# Designing a minibinder for a Pseudomonas DUF3077 protein

The target is a DUF3077 domain-containing protein from Pseudomonas.

Target sequence: MNALTSALTHKRSFCRVDKLKLFSVNAGVPVELALEQASTLLGCIEALVLSRGAANDDATDSALQYLTQMTRAVVDACHQQDPVFLAQAHRMAKAAHEPKAKVEPVSG

Starting binder: MEAAEEKERKKKLKRKVKRVFKRLKRVKRKAIRIVAKRRAASSDSDSSDSGDEDFLEDLVEFLDELLDKSEERILKSI

This is the structural model for those sequences.
Amino acid sequence: MNALTSALTHKRSFCRVDKLKLFSVNAGVPVELALEQASTLLGCIEALVLSRGAANDDATDSALQYLTQMTRAVVDACHQQDPVFLAQAHRMAKAAHEPKAKVEPVSG
Amino acid sequence: MEAAEEKERKKKLKRKVKRVFKRLKRVKRKAIRIVAKRRAASSDSDSSDSGDEDFLEDLVEFLDELLDKSEERILKSI
């Protein structure tokens, strides 16, 4: 084992529709690269928050919900899962901005 | 030596983790400011839409949870 195994992502599925999850973060990505994407996603969130008008915009809010789930999934993929954390993460994913996308996953 | 190279890589990675969470903290702060600004503006008029600002408050809560749990867990994993 060498440097390649010291900081790689785990597979982390998200965007639940019924019993299915539409998207996942790939396993085996260098955590440095995944964290760069998390930083970019945070920048996108910041930009949409700043540009949000006084009136609600369902499309902007939907985009923010997707971006936050992506950011959470990328960050979660960067650390080892322990059973207590998994139970808490499941509870929070259900409570914390589940997108309403309905797309059937392409099975691998 | 592979051990020395890995130690240097881990140190660089830890700095990047810290930088990402520093940005997260900044985004949270900006979201809080926007909520406070809009509440101040709304108090001069009827606040019939105050319930819809819950999304930005939910975003702040999401960012706060990421700040408290994920940085430590990532640092332990690398």

All structures and binding effects here come from computation, not measurement.

1. Q: In the binder's first helix, Arg9 grazes target Ala3; in its second, Arg73 rests on target His79. Is Arg9→Leu + Arg73→Gln predicted to be beneficial, detrimental or neutral?

A: Detrimental, so the starting design remains the parent, the best so far. Leu9 packs against target Ala3 and Leu4, and Gln73 hydrogen-bonds to His79, but binder Ser77 loses its hydrogen bond to the target's Gln80 backbone. That loss may outweigh the new contacts.

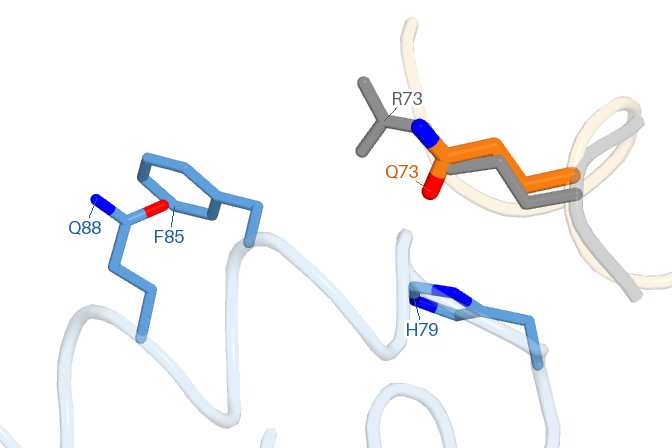
Arg73→Gln near target His79, Phe85 and Gln88, with the old side chain gray, the new one orange and target residues blue. Here and below, any dashes link polar atoms that lie close in one sampled model; the text counts only contacts that most of the models share.

2. Q: Binder Lys16, in the first helix, forms salt bridges with target Glu32 and Glu36, while binder Asp52, in the second, hydrogen-bonds to target Asn56. Is predicted binding preserved with Lys16→Glu + Asp52→Glu?

A: No, it is reduced, and the parent stays. Glu16 puts a negative charge beside Glu36, and Glu52 only brushes the target's Arg52. Trading attraction for repulsion at this acidic patch is the likeliest cause.

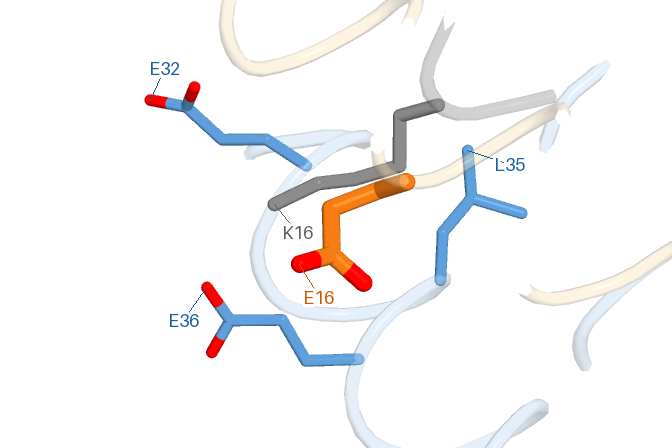
Lys16→Glu beside target Glu32, Leu35 and Glu36.

3. Q: Along the binder's first helix, Phe21 lightly touches target Val75 and Leu24 sits against target Leu42. What verdict does Phe21→Leu + Leu24→Met get?

A: Unfavourable; predicted binding goes down, and both mutations are dropped. The variant cannot be placed reliably on the target, so its contacts offer no explanation. Both replacements are hydrophobic, which hints that shape matters here as well as oiliness.

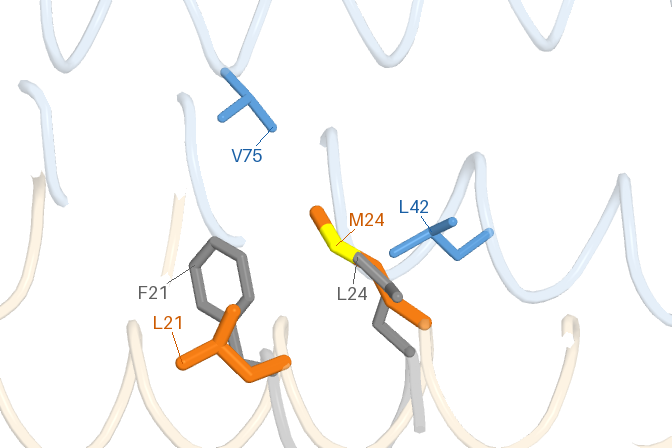
Leu24→Met and Phe21→Leu with target Leu42 and Val75.

4. Q: Lys12, in the binder's first helix, skims target Glu32, and Phe62, in its second, lies against target Thr68 and Arg72. Does Lys12→Arg + Phe62→Ala weaken the modelled hold?

A: No, the modelled hold becomes firmer, and this variant becomes the parent. Arg12 has no consistent target contact and Ala62 just reaches Thr68. Elsewhere, binder Arg38 and Leu56 gain contact with target Ala54 and Arg52 respectively, while binder Leu59 leaves target Ile45. Removing a bulky ring may let the helices settle better, but the contacts do not clearly explain the gain or credit either mutation.

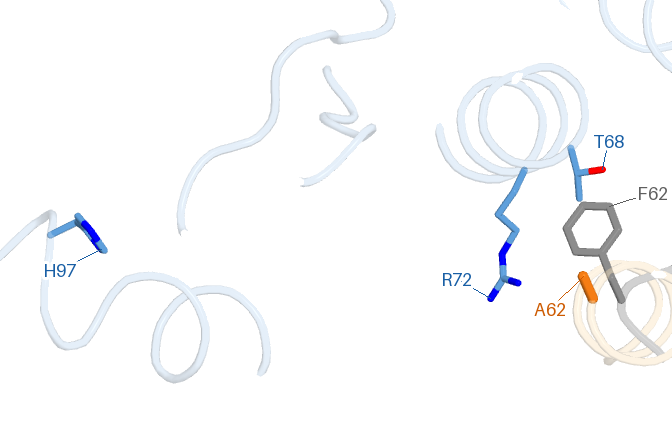
Phe62→Ala near target Thr68, Arg72 and His97.

5. Q: In the binder's first helix, Leu24 meets target Leu42 and Ile34 meets target Val49. Is a gain, a loss or no change predicted from Leu24→Phe + Ile34→Leu?

A: A large loss, so the parent is kept. Phe24 keeps Leu42 and also reaches target Thr71 and Val75, while Leu34 still meets Val49. No lost contact accounts for this. The ring may be too bulky for the space between the target's helices, though Leu34 could also contribute.

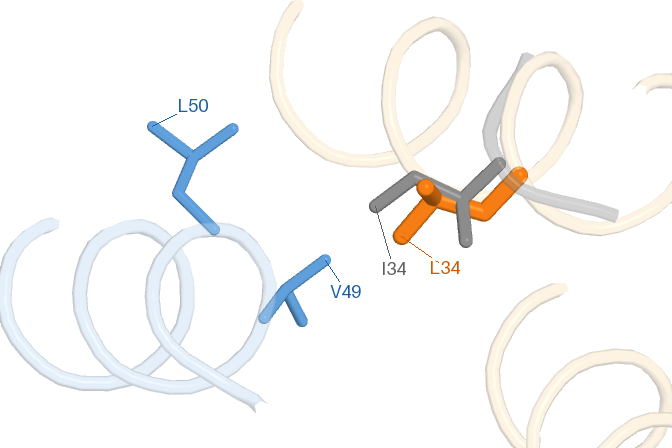
Ile34→Leu next to target Val49 and Leu50.

6. Q: Lys30, in the binder's first helix, pairs with target Glu46 and lies along Leu50; Leu59, in its second, contacts target Thr68. Which label fits the prediction for Lys30→Gly + Leu59→Ser: beneficial, detrimental or neutral?

A: Strongly detrimental, and neither is kept. No dependable binding arrangement emerges. Glycine removes the charge and tends to destabilize helices, while serine gives up a hydrophobic side chain, so either could be responsible.

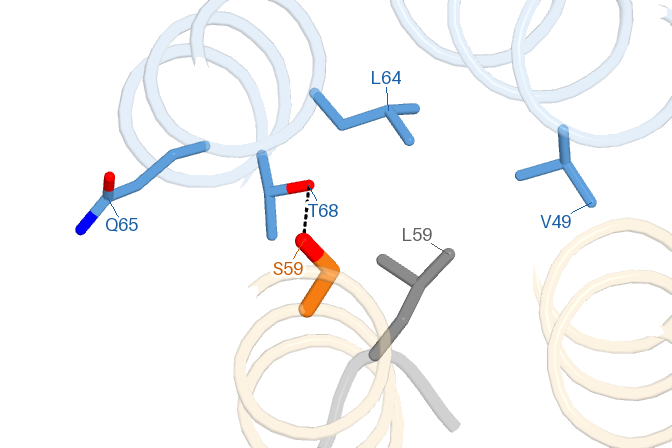
Leu59→Ser near target Val49, Leu64, Gln65 and Thr68.

7. Q: On the binder's second helix, Leu59 touches target Thr68, and Ile74 nestles against target Cys78 and His79. Does predicted binding survive Leu59→Thr + Ile74→Val?

A: No, it falls sharply, and the parent stands. Val74 keeps both partners, but Thr59 only grazes target Leu64 and Thr68. Binder Phe55 also loses Leu64, and binder Arg23 loses its hydrogen bond to the target's Ser39 backbone. Together with step 6, this suggests that a small polar residue fills position 59 poorly.

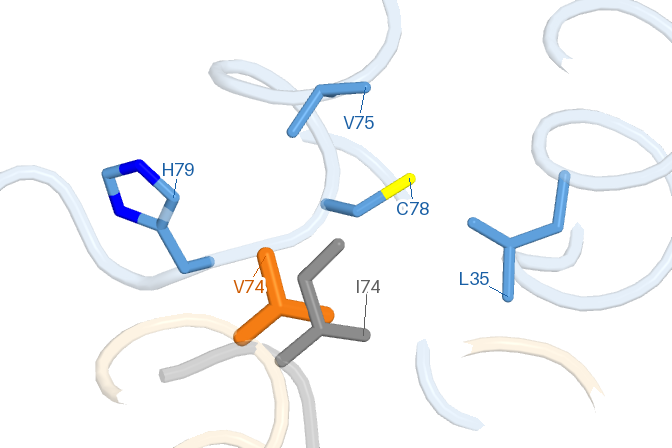
Ile74→Val among target Leu35, Val75, Cys78 and His79.

8. Q: In the first helix, binder Lys16 bridges target Glu32 and Glu36 and touches Leu35, while binder Leu24 covers target Leu42. What is the verdict on Lys16→Arg + Leu24→Arg?

A: Very unfavourable; predicted binding drops steeply, and the parent is unchanged. The variant has no trustworthy position on the target. Arg16 preserves the positive charge, whereas Arg24 brings charge to a hydrophobic contact, making it the stronger suspect.

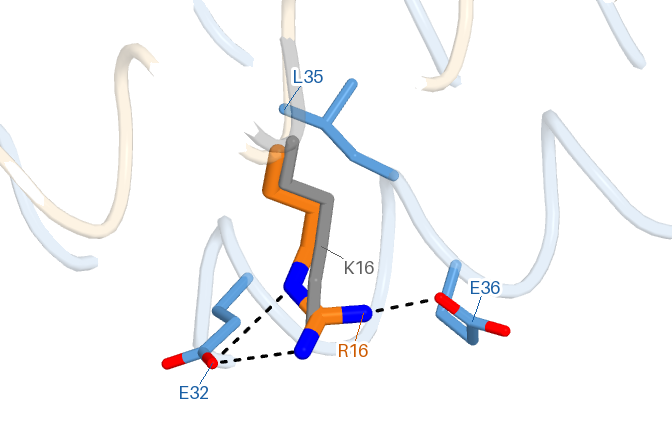
Lys16→Arg beside target Glu32, Leu35 and Glu36.

9. Q: Glu6, early in the binder's first helix, has no regular target partner. Ser77, ending the second, touches target His79 and hydrogen-bonds to the Gln80 backbone. Does Glu6→Gln + Ser77→Leu loosen the predicted hold?

A: Yes, the predicted hold is much reduced, and the pair is discarded. Gln6 brushes target Thr5, and Leu77 keeps His79 without the hydrogen bond. Leucine has no hydroxyl to offer the backbone, which may matter, although so large a drop is not fully explained.

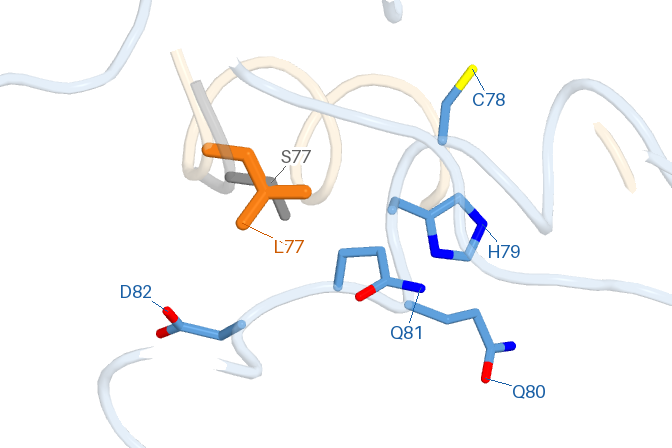
Ser77→Leu alongside target Cys78, His79, Gln80, Gln81 and Asp82.

10. Q: Binder Leu24 and Leu59, on different helices, contact target Leu42 and Thr68 respectively. Gain, loss or no change in predicted binding from Leu24→Phe + Leu59→Phe?

A: A heavy loss; the parent carries on. Phe24 touches target Leu42 and Thr71, and Phe59 spreads across target Ile45, Val49 and Thr68. As in step 5, broader contact accompanies a worse result, and the shared Phe24 suggests crowding at that position.

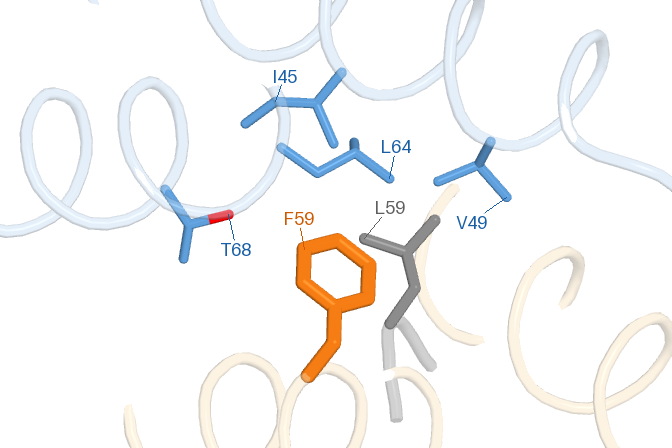
Leu59→Phe near target Ile45, Val49, Leu64 and Thr68.

11. Q: Arg9, in the binder's first helix, now makes no lasting target contact, and Leu66, in its second, leans on target Arg72 and Val75. Is Arg9→Leu + Leu66→Ile computed to be beneficial, detrimental or neutral?

A: Beneficial, and this is the new parent. Leu9 settles against target Ala3, while Ile66 keeps its partners and adds target Thr71. Leucine plausibly suits the nonpolar alanine, and isoleucine's branch may fit the target helix more snugly. Neither is tested alone, but Leu9's presence here shifts suspicion for step 1 toward Gln73.

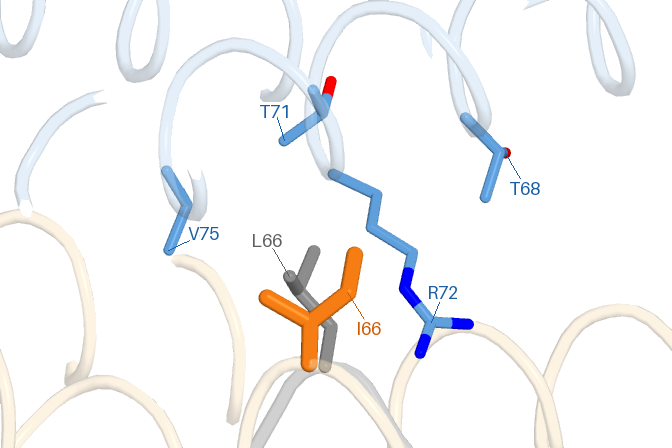
Leu66→Ile near target Thr68, Thr71, Arg72 and Val75.

12. Q: In the binder's first helix, Val17 just reaches target Leu35 and Ile34 rests on target Val49. Is predicted binding maintained with Val17→Leu + Ile34→Asn?

A: No, it is greatly reduced, so neither goes forward. Leu17 presses on Leu35, and Asn34 hydrogen-bonds to the Val49 backbone. Binder Lys16 loses Leu35, and binder Arg23 loses its salt bridge to target Glu46. A hydrogen bond may be a poor substitute for isoleucine's hydrophobic fit, and Leu17 may displace its neighbour.

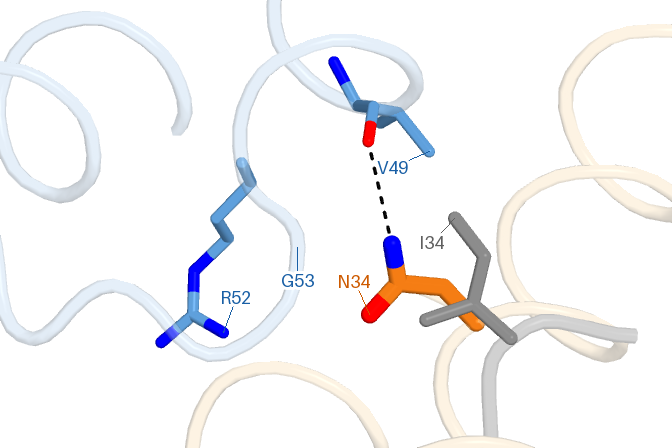
Ile34→Asn beside target Val49, Arg52 and Gly53.

13. Q: Arg23, in the binder's first helix, hydrogen-bonds to target Ser39, touches Leu42 and pairs with Glu46. Leu59, in its second, meets target Thr68. What verdict does Arg23→Lys + Leu59→Phe earn?

A: Neutral; predicted binding is about flat, and the parent is retained. Lys23 keeps Ser39 and Leu42 but not the salt bridge, while Phe59 contacts target Ile45, Val49 and Leu64. Both may be tolerated, or their effects may cancel. Phe59 can evidently be accommodated, which points further toward Phe24 as the problem in step 10.

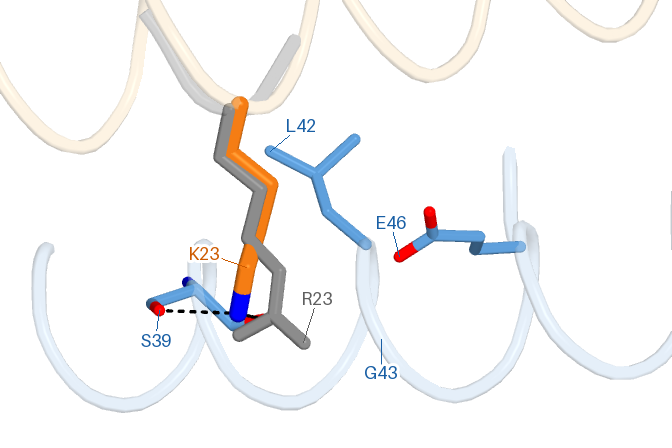
Arg23→Lys near target Ser39, Leu42, Gly43 and Glu46.

14. Q: Phe21, in the binder's first helix, now sits against target Val75, and Phe55, in its second, spans target Arg52, Asp61, Leu64 and Gln65. Does Phe21→Leu + Phe55→Leu reduce the computed hold?

A: Yes, the computed hold is far weaker, and the parent stays. Leu21 has no stable target contact, Leu55 retains only Asp61 and Gln65, and binder Arg23 loses its bridge to target Glu46. Leucine probably lacks the reach of these rings, consistent with the loss in step 3, which also included Leu21.

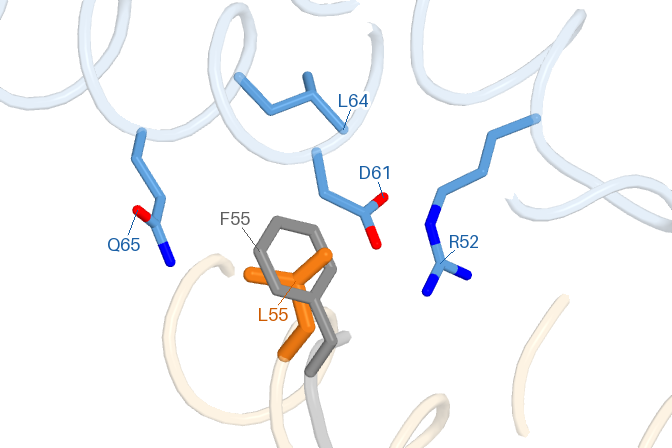
Phe55→Leu among target Arg52, Asp61, Leu64 and Gln65.

15. Q: Binder Val17 and Ala31, both in the first helix, make glancing contact with target Leu35 and Val49 respectively. Gain, loss or no change expected from Val17→Met + Ala31→Ile?

A: A loss, and both are set aside. Each new side chain packs against its partner, but the binder shifts: its Lys16, Lys30 and Ile34 lose packing with target Glu36, Leu50 and Val49 respectively. The added bulk probably pushes established contacts apart.

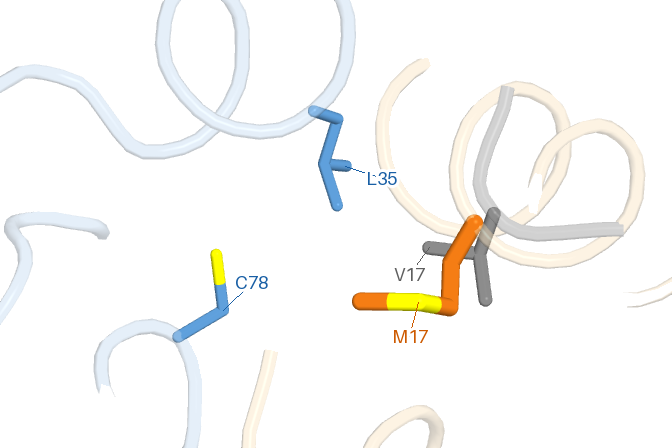
Val17→Met with target Leu35 and Cys78.

16. Q: Arg12, in the binder's first helix, now forms a salt bridge with target Glu32, and Leu63, in its second, skims target Thr68. Is the prediction for Arg12→His + Leu63→Ser beneficial, detrimental or neutral?

A: Severely detrimental, leaving the parent in place. The modelled placement is too uncertain to show contacts. Histidine is shorter and mostly uncharged, so it would be a poorer partner for Glu32, and serine may remove support between the binder's own helices.

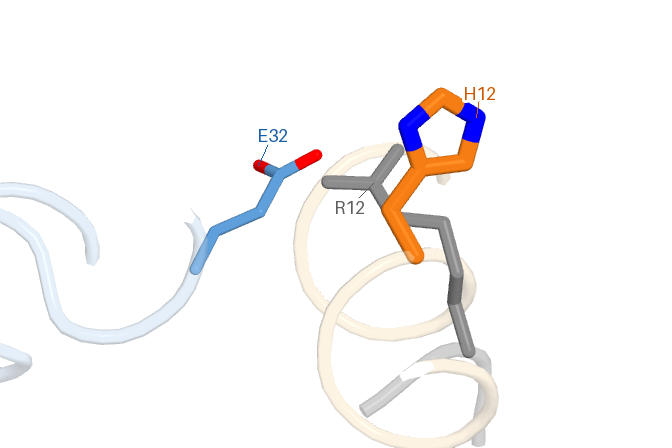
Arg12→His beside target Glu32.

The best design is the parent from step 11, carrying Arg9→Leu + Lys12→Arg + Phe62→Ala + Leu66→Ile. It is predicted to bind far better than the starting design, with a confidently modelled interface.

Final binder: MEAAEEKELKKRLKRKVKRVFKRLKRVKRKAIRIVAKRRAASSDSDSSDSGDEDFLEDLVEALDEILDKSEERILKSI

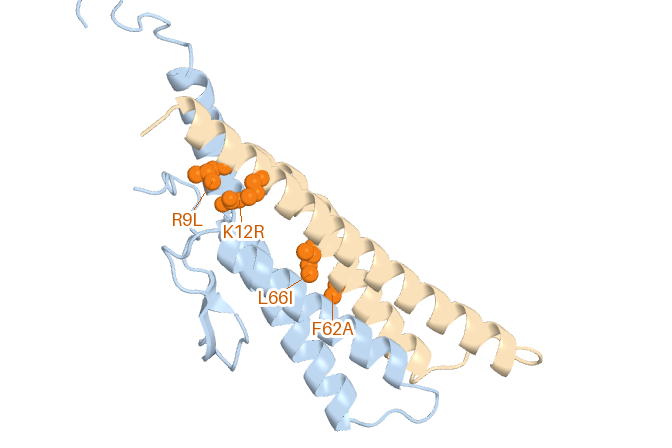
The whole final complex, with the target pale blue, the binder pale orange and side chains that differ from the start as orange spheres.

What does this target want from a binder? Because the mutations come in pairs, preferences at single positions are inferences. The predictions favor positive side chains along the binder's first helix: Arg12 and Lys16 at the target's Glu32 and Glu36 patch, and Arg23, Arg26 and Lys30 around target Glu46, with Arg23 also hydrogen-bonding to target Ser39. On the second helix, binder Asp52 and Glu65 complement target Arg52 and Arg72.

They also favor closely fitted hydrophobic residues: binder Leu24 on target Leu42, Ile34 on Val49, Phe21 and Ile66 on Val75, Phe55 beside Leu64, and Ile74 at Cys78 and His79. Binder position 59 appears to need a sizeable nonpolar residue, leucine or possibly phenylalanine, while position 62 can be small. The predictions weigh against negative charge at binder position 16, bulk or charge at 24, small polar residues at 34 and 59, shrinking the rings at 21 and 55, and enlarging 17 and 31 just to add contact.